The target is a DUF4326 domain-containing protein from Pseudomonadota.

Target sequence: MTAPVRLQLSRRRGFDLQAHSRSLNGLAAVVVARPGRWGNPFRIGVDGDRATCVARFAARLEAQPHALDLTVLRGRNLACWCSLDGPCHADVLLARANA

Starting nanobody binder, numbered sequentially along the chain: EVQLLESGGGLVQPGGSLRLSCAASGFFVRFSVMSWVRQAPGKGPEWVSGISAFDGNTYYADSVQGRFTISRDNSKNTLYLQMNSLRAEDTAVYYCARFEPSDDLRKQSESNIESRGQGTLVTVSS

Computed backbone of the complex, before any changes:
Amino acid sequence: MTAPVRLQLSRRRGFDLQAHSRSLNGLAAVVVARPGRWGNPFRIGVDGDRATCVARFAARLEAQPHALDLTVLRGRNLACWCSLDGPCHADVLLARANA
Amino acid sequence: EVQLLESGGGLVQPGGSLRLSCAASGFFVRFSVMSWVRQAPGKGPEWVSGISAFDGNTYYADSVQGRFTISRDNSKNTLYLQMNSLRAEDTAVYYCARFEPSDDLRKQSESNIESRGQGTLVTVSS
């Protein structure tokens, strides 16, 4: 019943990711930002604009479906530094992990 | 496994309209650069229209600008082409295609197609 969502990390004093995540929809959160294993290896300005880098991430994950174990992300909110106003590789991870 | 299934083609009179659909599976249309490409009998492929990943910015070949509208429904993972004011020269097999990620959709070619369907025939005839 509860759909996982993308969250934005914050450096604000007092920010508690798990409390924030649970207050939104009751789900725990996983950080998918660089430098972790779920981070987007395609860099904006080097590998294209923001949307292109996220599209390249999606294509790479599709071509190498066993490179990441997405089962650990199922049912979890996913957090990255990217603003919520634009695309993020976390959107790709959400869609694939919960498909 | 990536699959693209076009539908909605048929016989229509000049000035008429058709709406093509492309049901996608094995990938997410929202995250992909998608296009319609057509091939008239005896001619090479011609790019018709494209839609960018995520933002959904739309682009059109000059020959169809103002008559055709590309769109998508991300919840149904489906791409559409609304074709209005059809002309005999629009007669072709229309293919739904997924292209390599790119900042510039206007420079798409056959070599940039990652996947395409088997096509749907549109015939515009009196």

Every structure and outcome here comes from computational prediction, not from an assay.

## Variant 1: F54→L

The binder's F54, in CDR2, rests against target A51, V54, A55 and P87. Does F54→L damage the interface?

No, it is predicted to benefit binding, and this variant becomes the running best. Leucine keeps target A51, V54 and P87 but gives up A55. A smaller hydrophobic side chain may fit more easily between helix and loop.

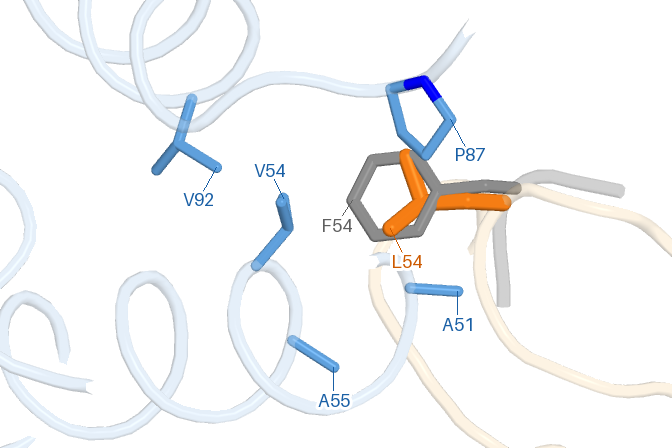
F54→L beside target A51, V54, A55 and P87, with the old side chain gray, the new one orange and target residues blue. Only one of the repeated predictions is pictured each time, with dashes for its possible hydrogen bonds; a bond that most other predictions lack is treated as absent in the text.

## Variant 2: F31→N/P101→V

In CDR1, F31 lies against target A58, D91, V92 and A95, while P101 in CDR3 meets target A55 and R56. Does F31→N/P101→V improve binding?

No, predicted binding is far worse, and the binder cannot be placed reliably. Polar asparagine probably suits the largely hydrophobic patch poorly, though losing proline could also contribute.

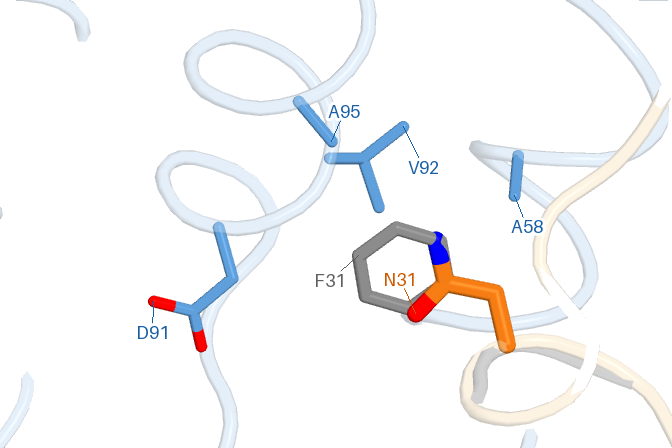
F31→N overlaid on the earlier pose, near target A58, D91, V92 and A95.

## Variant 3: D55→E/R98→G

D55 in CDR2 grazes target A51 and P87, and R98 in CDR3 forms a salt bridge with target E62. True or false: D55→E/R98→G and the running best are predicted to bind about equally?

False; modelled binding is far worse, with no dependable pose. Glycine cannot form the salt bridge, a plausible cause, although the mutations are not separated here.

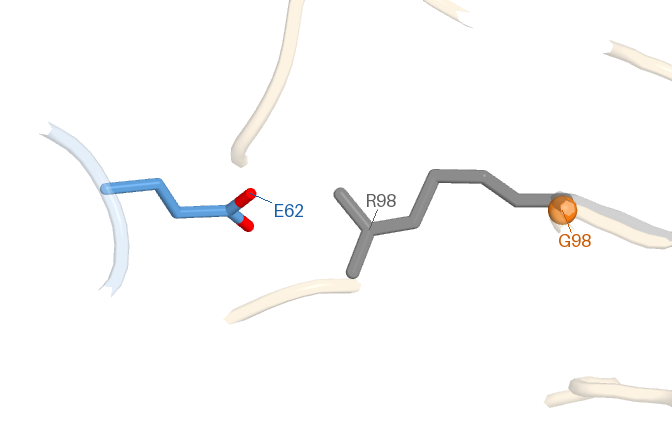
R98→G overlaid on the earlier pose, near target E62.

## Variant 4: P101→E

The binder's P101 sits against A55 and R56 on a target helix. Does P101→E compromise binding?

Yes, predicted binding is severely compromised, and no convincing complex emerges. Glutamate could in principle pair with target R56, but proline's compact ring and restraint of CDR3 probably matter more.

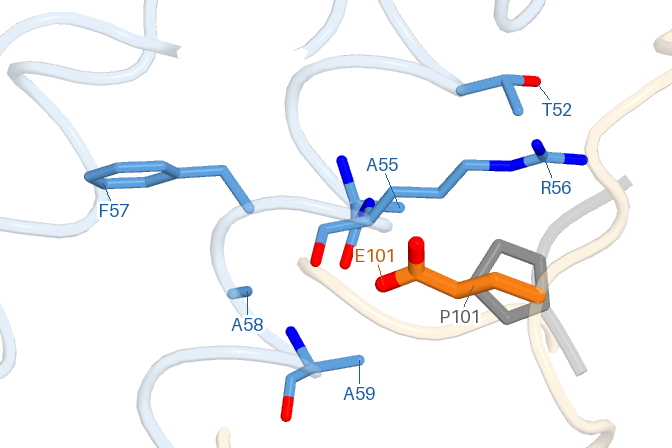
P101→E overlaid on the earlier pose, near target T52, A55, R56 and A59.

## Variant 5: D103→K

D103 in CDR3 hydrogen-bonds to target T52 and the backbone of target D49, close to that residue's negative charge. Does D103→K give better predicted affinity than the running best?

No, computed affinity is poorer. Lysine only brushes D49 and T52, suggesting that the hydrogen bonds are worth more than relief from charge repulsion.

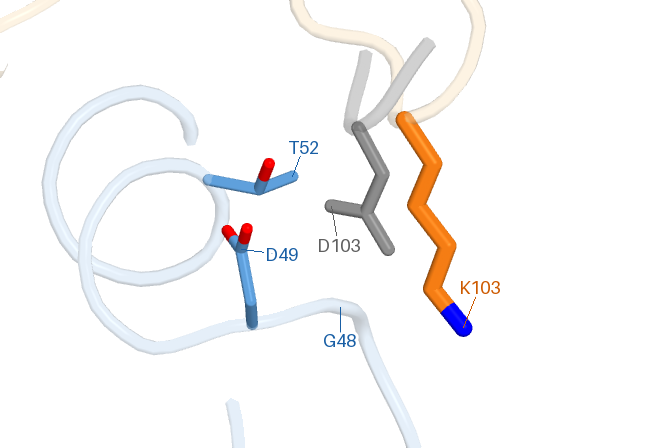
D103→K beside target G48, D49 and T52.

## Variant 6: G26→R/F28→I

In CDR1, G26 skims target E62, and F28 leans on target A95 and R96. Could G26→R/F28→I give a tighter hold?

No, the predicted hold is looser. Arginine gains no salt bridge with E62, and isoleucine retains only faint contact with A95. Losing the broad aromatic face may explain this, but either mutation could contribute.

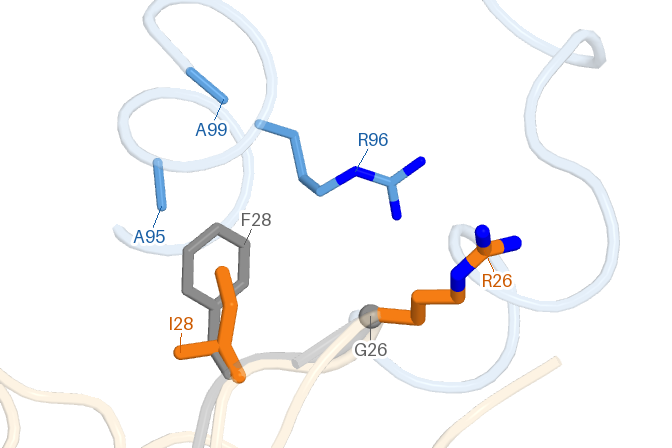
G26→R/F28→I, with target A95, R96 and A99.

## Variant 7: R30→Y

R30 in CDR1 forms a salt bridge with target D91 in the starting design but hardly reaches it in the running best. Does R30→Y damage the interface?

Yes, binding is expected to suffer greatly, and the binder's placement becomes uncertain. Positive charge near D91 may help, though so light a contact does not explain so large a loss.

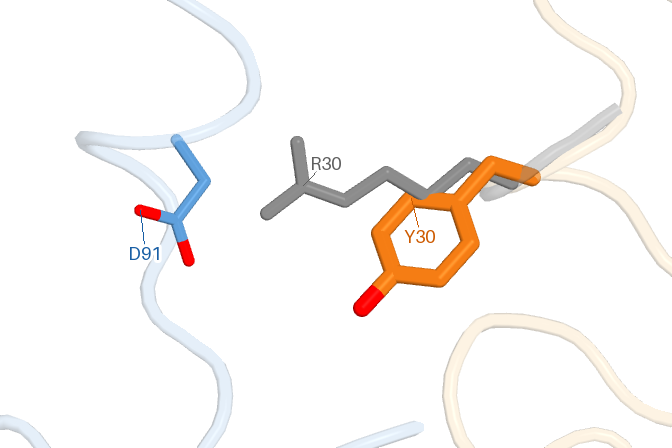
R30→Y beside target D91.

## Variant 8: S102→L

S102 in CDR3 lightly touches target T52. Does S102→L make the nanobody bind better?

No, it is predicted to bind worse. Leucine's contact with T52 is just as marginal, so the contacts offer no clear reason. A small polar residue may suit this loop better.

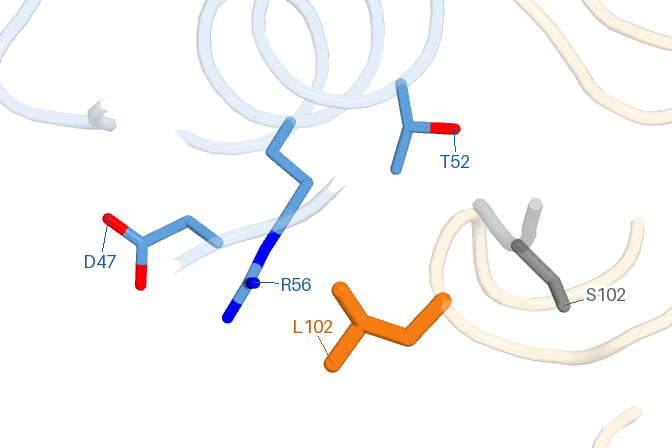
S102→L beside target D47, T52 and R56.

## Variant 9: F27→D

F27 in CDR1 makes only glancing contact with target E62. True or false: F27→D leaves predicted binding about equal to the running best's?

False; computed binding is far worse, with no trustworthy pose. Aspartate might repel E62, or phenylalanine might be needed to support the shape of CDR1.

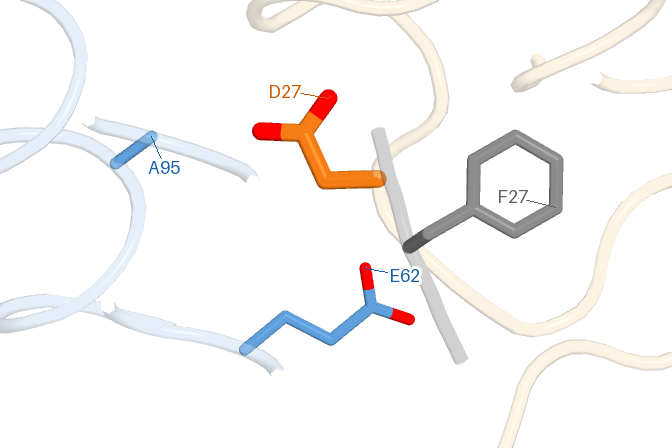
F27→D overlaid on the earlier pose, near target E62 and A95.

## Variant 10: L105→I

L105 in CDR3 has no consistent contact with the target. Does L105→I compromise binding?

It doesn't; it strengthens predicted binding and joins L54 in the running best. Isoleucine makes no lasting contact either, so any benefit is presumably indirect, perhaps through loop shape.

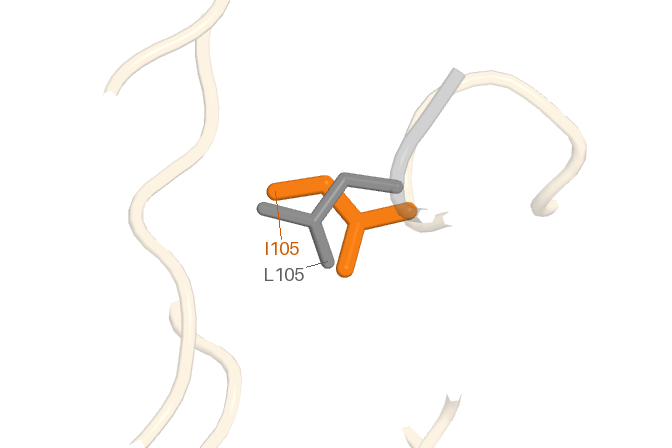
L105→I, with no target residue near enough to draw.

## Variant 11: G26→A/D55→Y

The binder's G26 just reaches target E62, and its D55 brushes target A51 and P87. Does G26→A/D55→Y give better predicted affinity than the running best?

Yes, modelled affinity is better, and both mutations are carried forward. Tyrosine settles against target A51 and P87, while the binder's L54 relinquishes A51. Alanine still only grazes E62. The ring's cover of nonpolar surface may drive the gain, but neither mutation is tested alone.

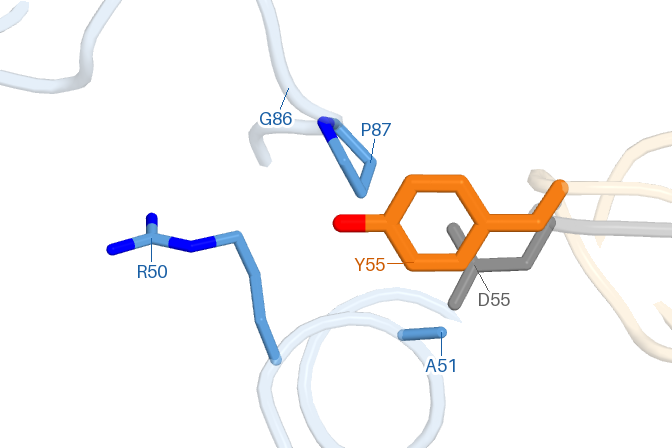
D55→Y beside target R50, A51, G86 and P87.

## Variant 12: F27→H

The binder's F27 still only skims target E62. Could F27→H tighten the hold?

No, the computed hold is far looser, and no reliable arrangement is found. Because histidine fares badly without aspartate's negative charge, a structural role for hydrophobic phenylalanine fits both results better than repulsion does.

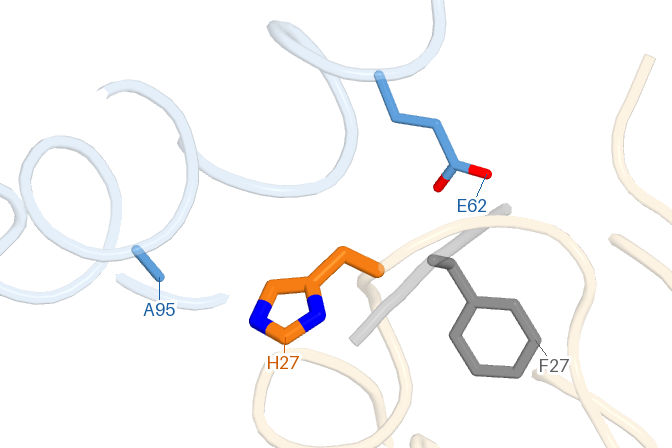
F27→H beside target E62 and A95.

## Variant 13: R98→N

The binder's R98 pairs with the opposite charge of target E62. Does R98→N damage the interface?

Yes, predicted binding suffers heavily, leaving the pose in doubt. Asparagine is short and neutral, and this lone mutation supports the inference that the salt bridge matters.

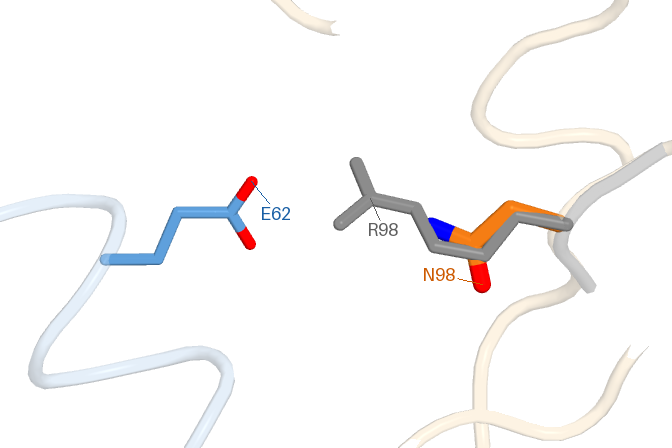
R98→N overlaid on the earlier pose, near target E62.

## Variant 14: F31→L/D103→A

The binder's F31 covers target A58, D91, V92 and A95. Its D103 now nestles against target G48 and D49, hydrogen-bonding to T52 and the D49 backbone. Does F31→L/D103→A improve binding?

No, binding is predicted to be far worse, without a credible pose. Leucine offers less surface and alanine cannot make side-chain hydrogen bonds, so either loss could be responsible.

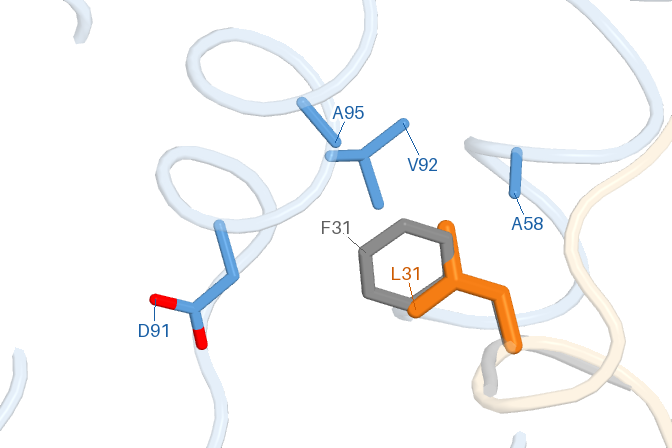
F31→L overlaid on the earlier pose, near target A58, D91, V92 and A95.

## Variant 15: L54→F

The binder's L54, now next to Y55, contacts target V54 and P87. True or false: L54→F and the running best are expected to bind about equally?

False; predicted binding is far worse. Phenylalanine lies against target G86 and P87 and loses V54. As in the first variant, leucine is preferred, and the neighbouring tyrosine may now leave even less room for a ring.

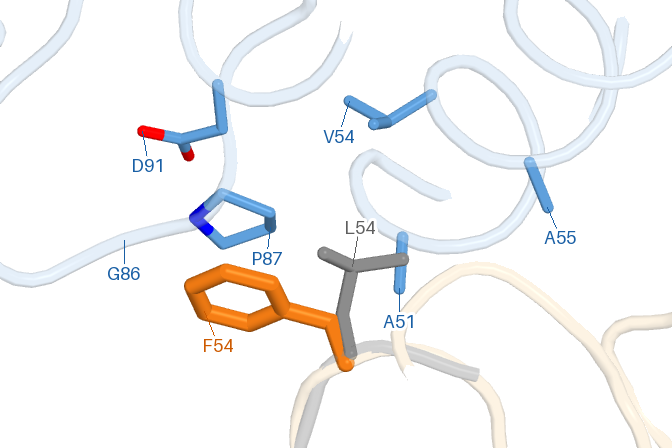
L54→F beside target A51, V54, G86 and P87.

## Variant 16: D103→R

The binder's D103 sits against target G48 and D49, with hydrogen bonds to T52 and the D49 backbone. Does D103→R compromise binding?

Yes, modelled binding is badly compromised. Arginine finds no stable contact, and the binder's S102 loses its backbone hydrogen bond to target T52. As with lysine, a long positive side chain seems unable to reproduce aspartate's close hydrogen bonding.

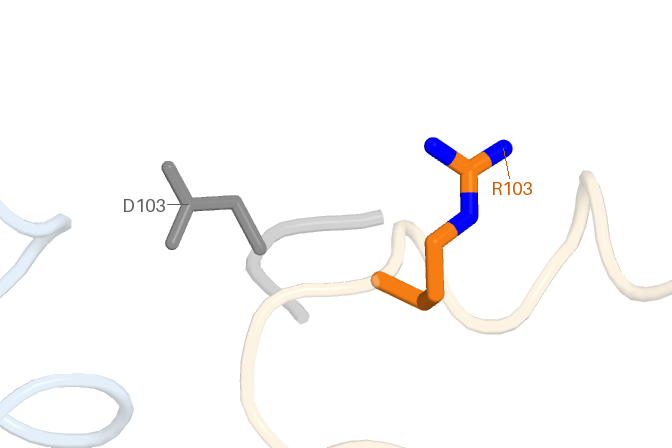
D103→R with the old binder overlaid on the new pose and no target residue near enough to draw.

## What the target wants from a binder

The best design overall is variant 11, which carries G26→A/F54→L/D55→Y/L105→I and is predicted to bind far better than the start, with a confidently modelled interface.

Final sequence: EVQLLESGGGLVQPGGSLRLSCAASAFFVRFSVMSWVRQAPGKGPEWVSGISALYGNTYYADSVQGRFTISRDNSKNTLYLQMNSLRAEDTAVYYCARFEPSDDIRKQSESNIESRGQGTLVTVSS

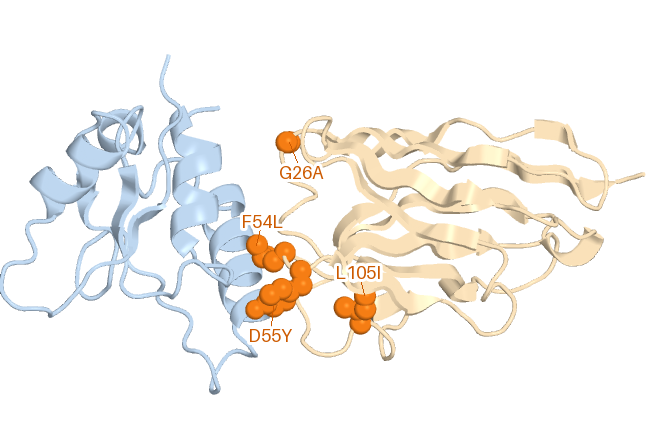
The whole final complex, with the target pale blue, the binder pale orange and side chains that differ from the start as orange spheres.

The predictions favor hydrophobic cover of the target's helices. In CDR1, that means aromatic F28 against target A95 and R96, and F31 against target A58, D91, V92 and A95. In CDR2, they favor leucine over phenylalanine at 54, against target V54 and P87. Beside it, Y55, which arrives together with A26, covers target A51 and P87.

In CDR3, they favor positive R98 for target E62, compact P101 against target A55 and R56, and small S102 and D103 for hydrogen bonds around target T52 and D49. They also prefer the binder's F27, R30 and I105, despite little or no direct contact.

The changes to avoid, on these predictions, are polar replacements for F27, removing the arginine at 30 or 98, glutamate at 101, added bulk at 102, and a positive residue at 103, however attractive the nearby charge of target D49 makes it look.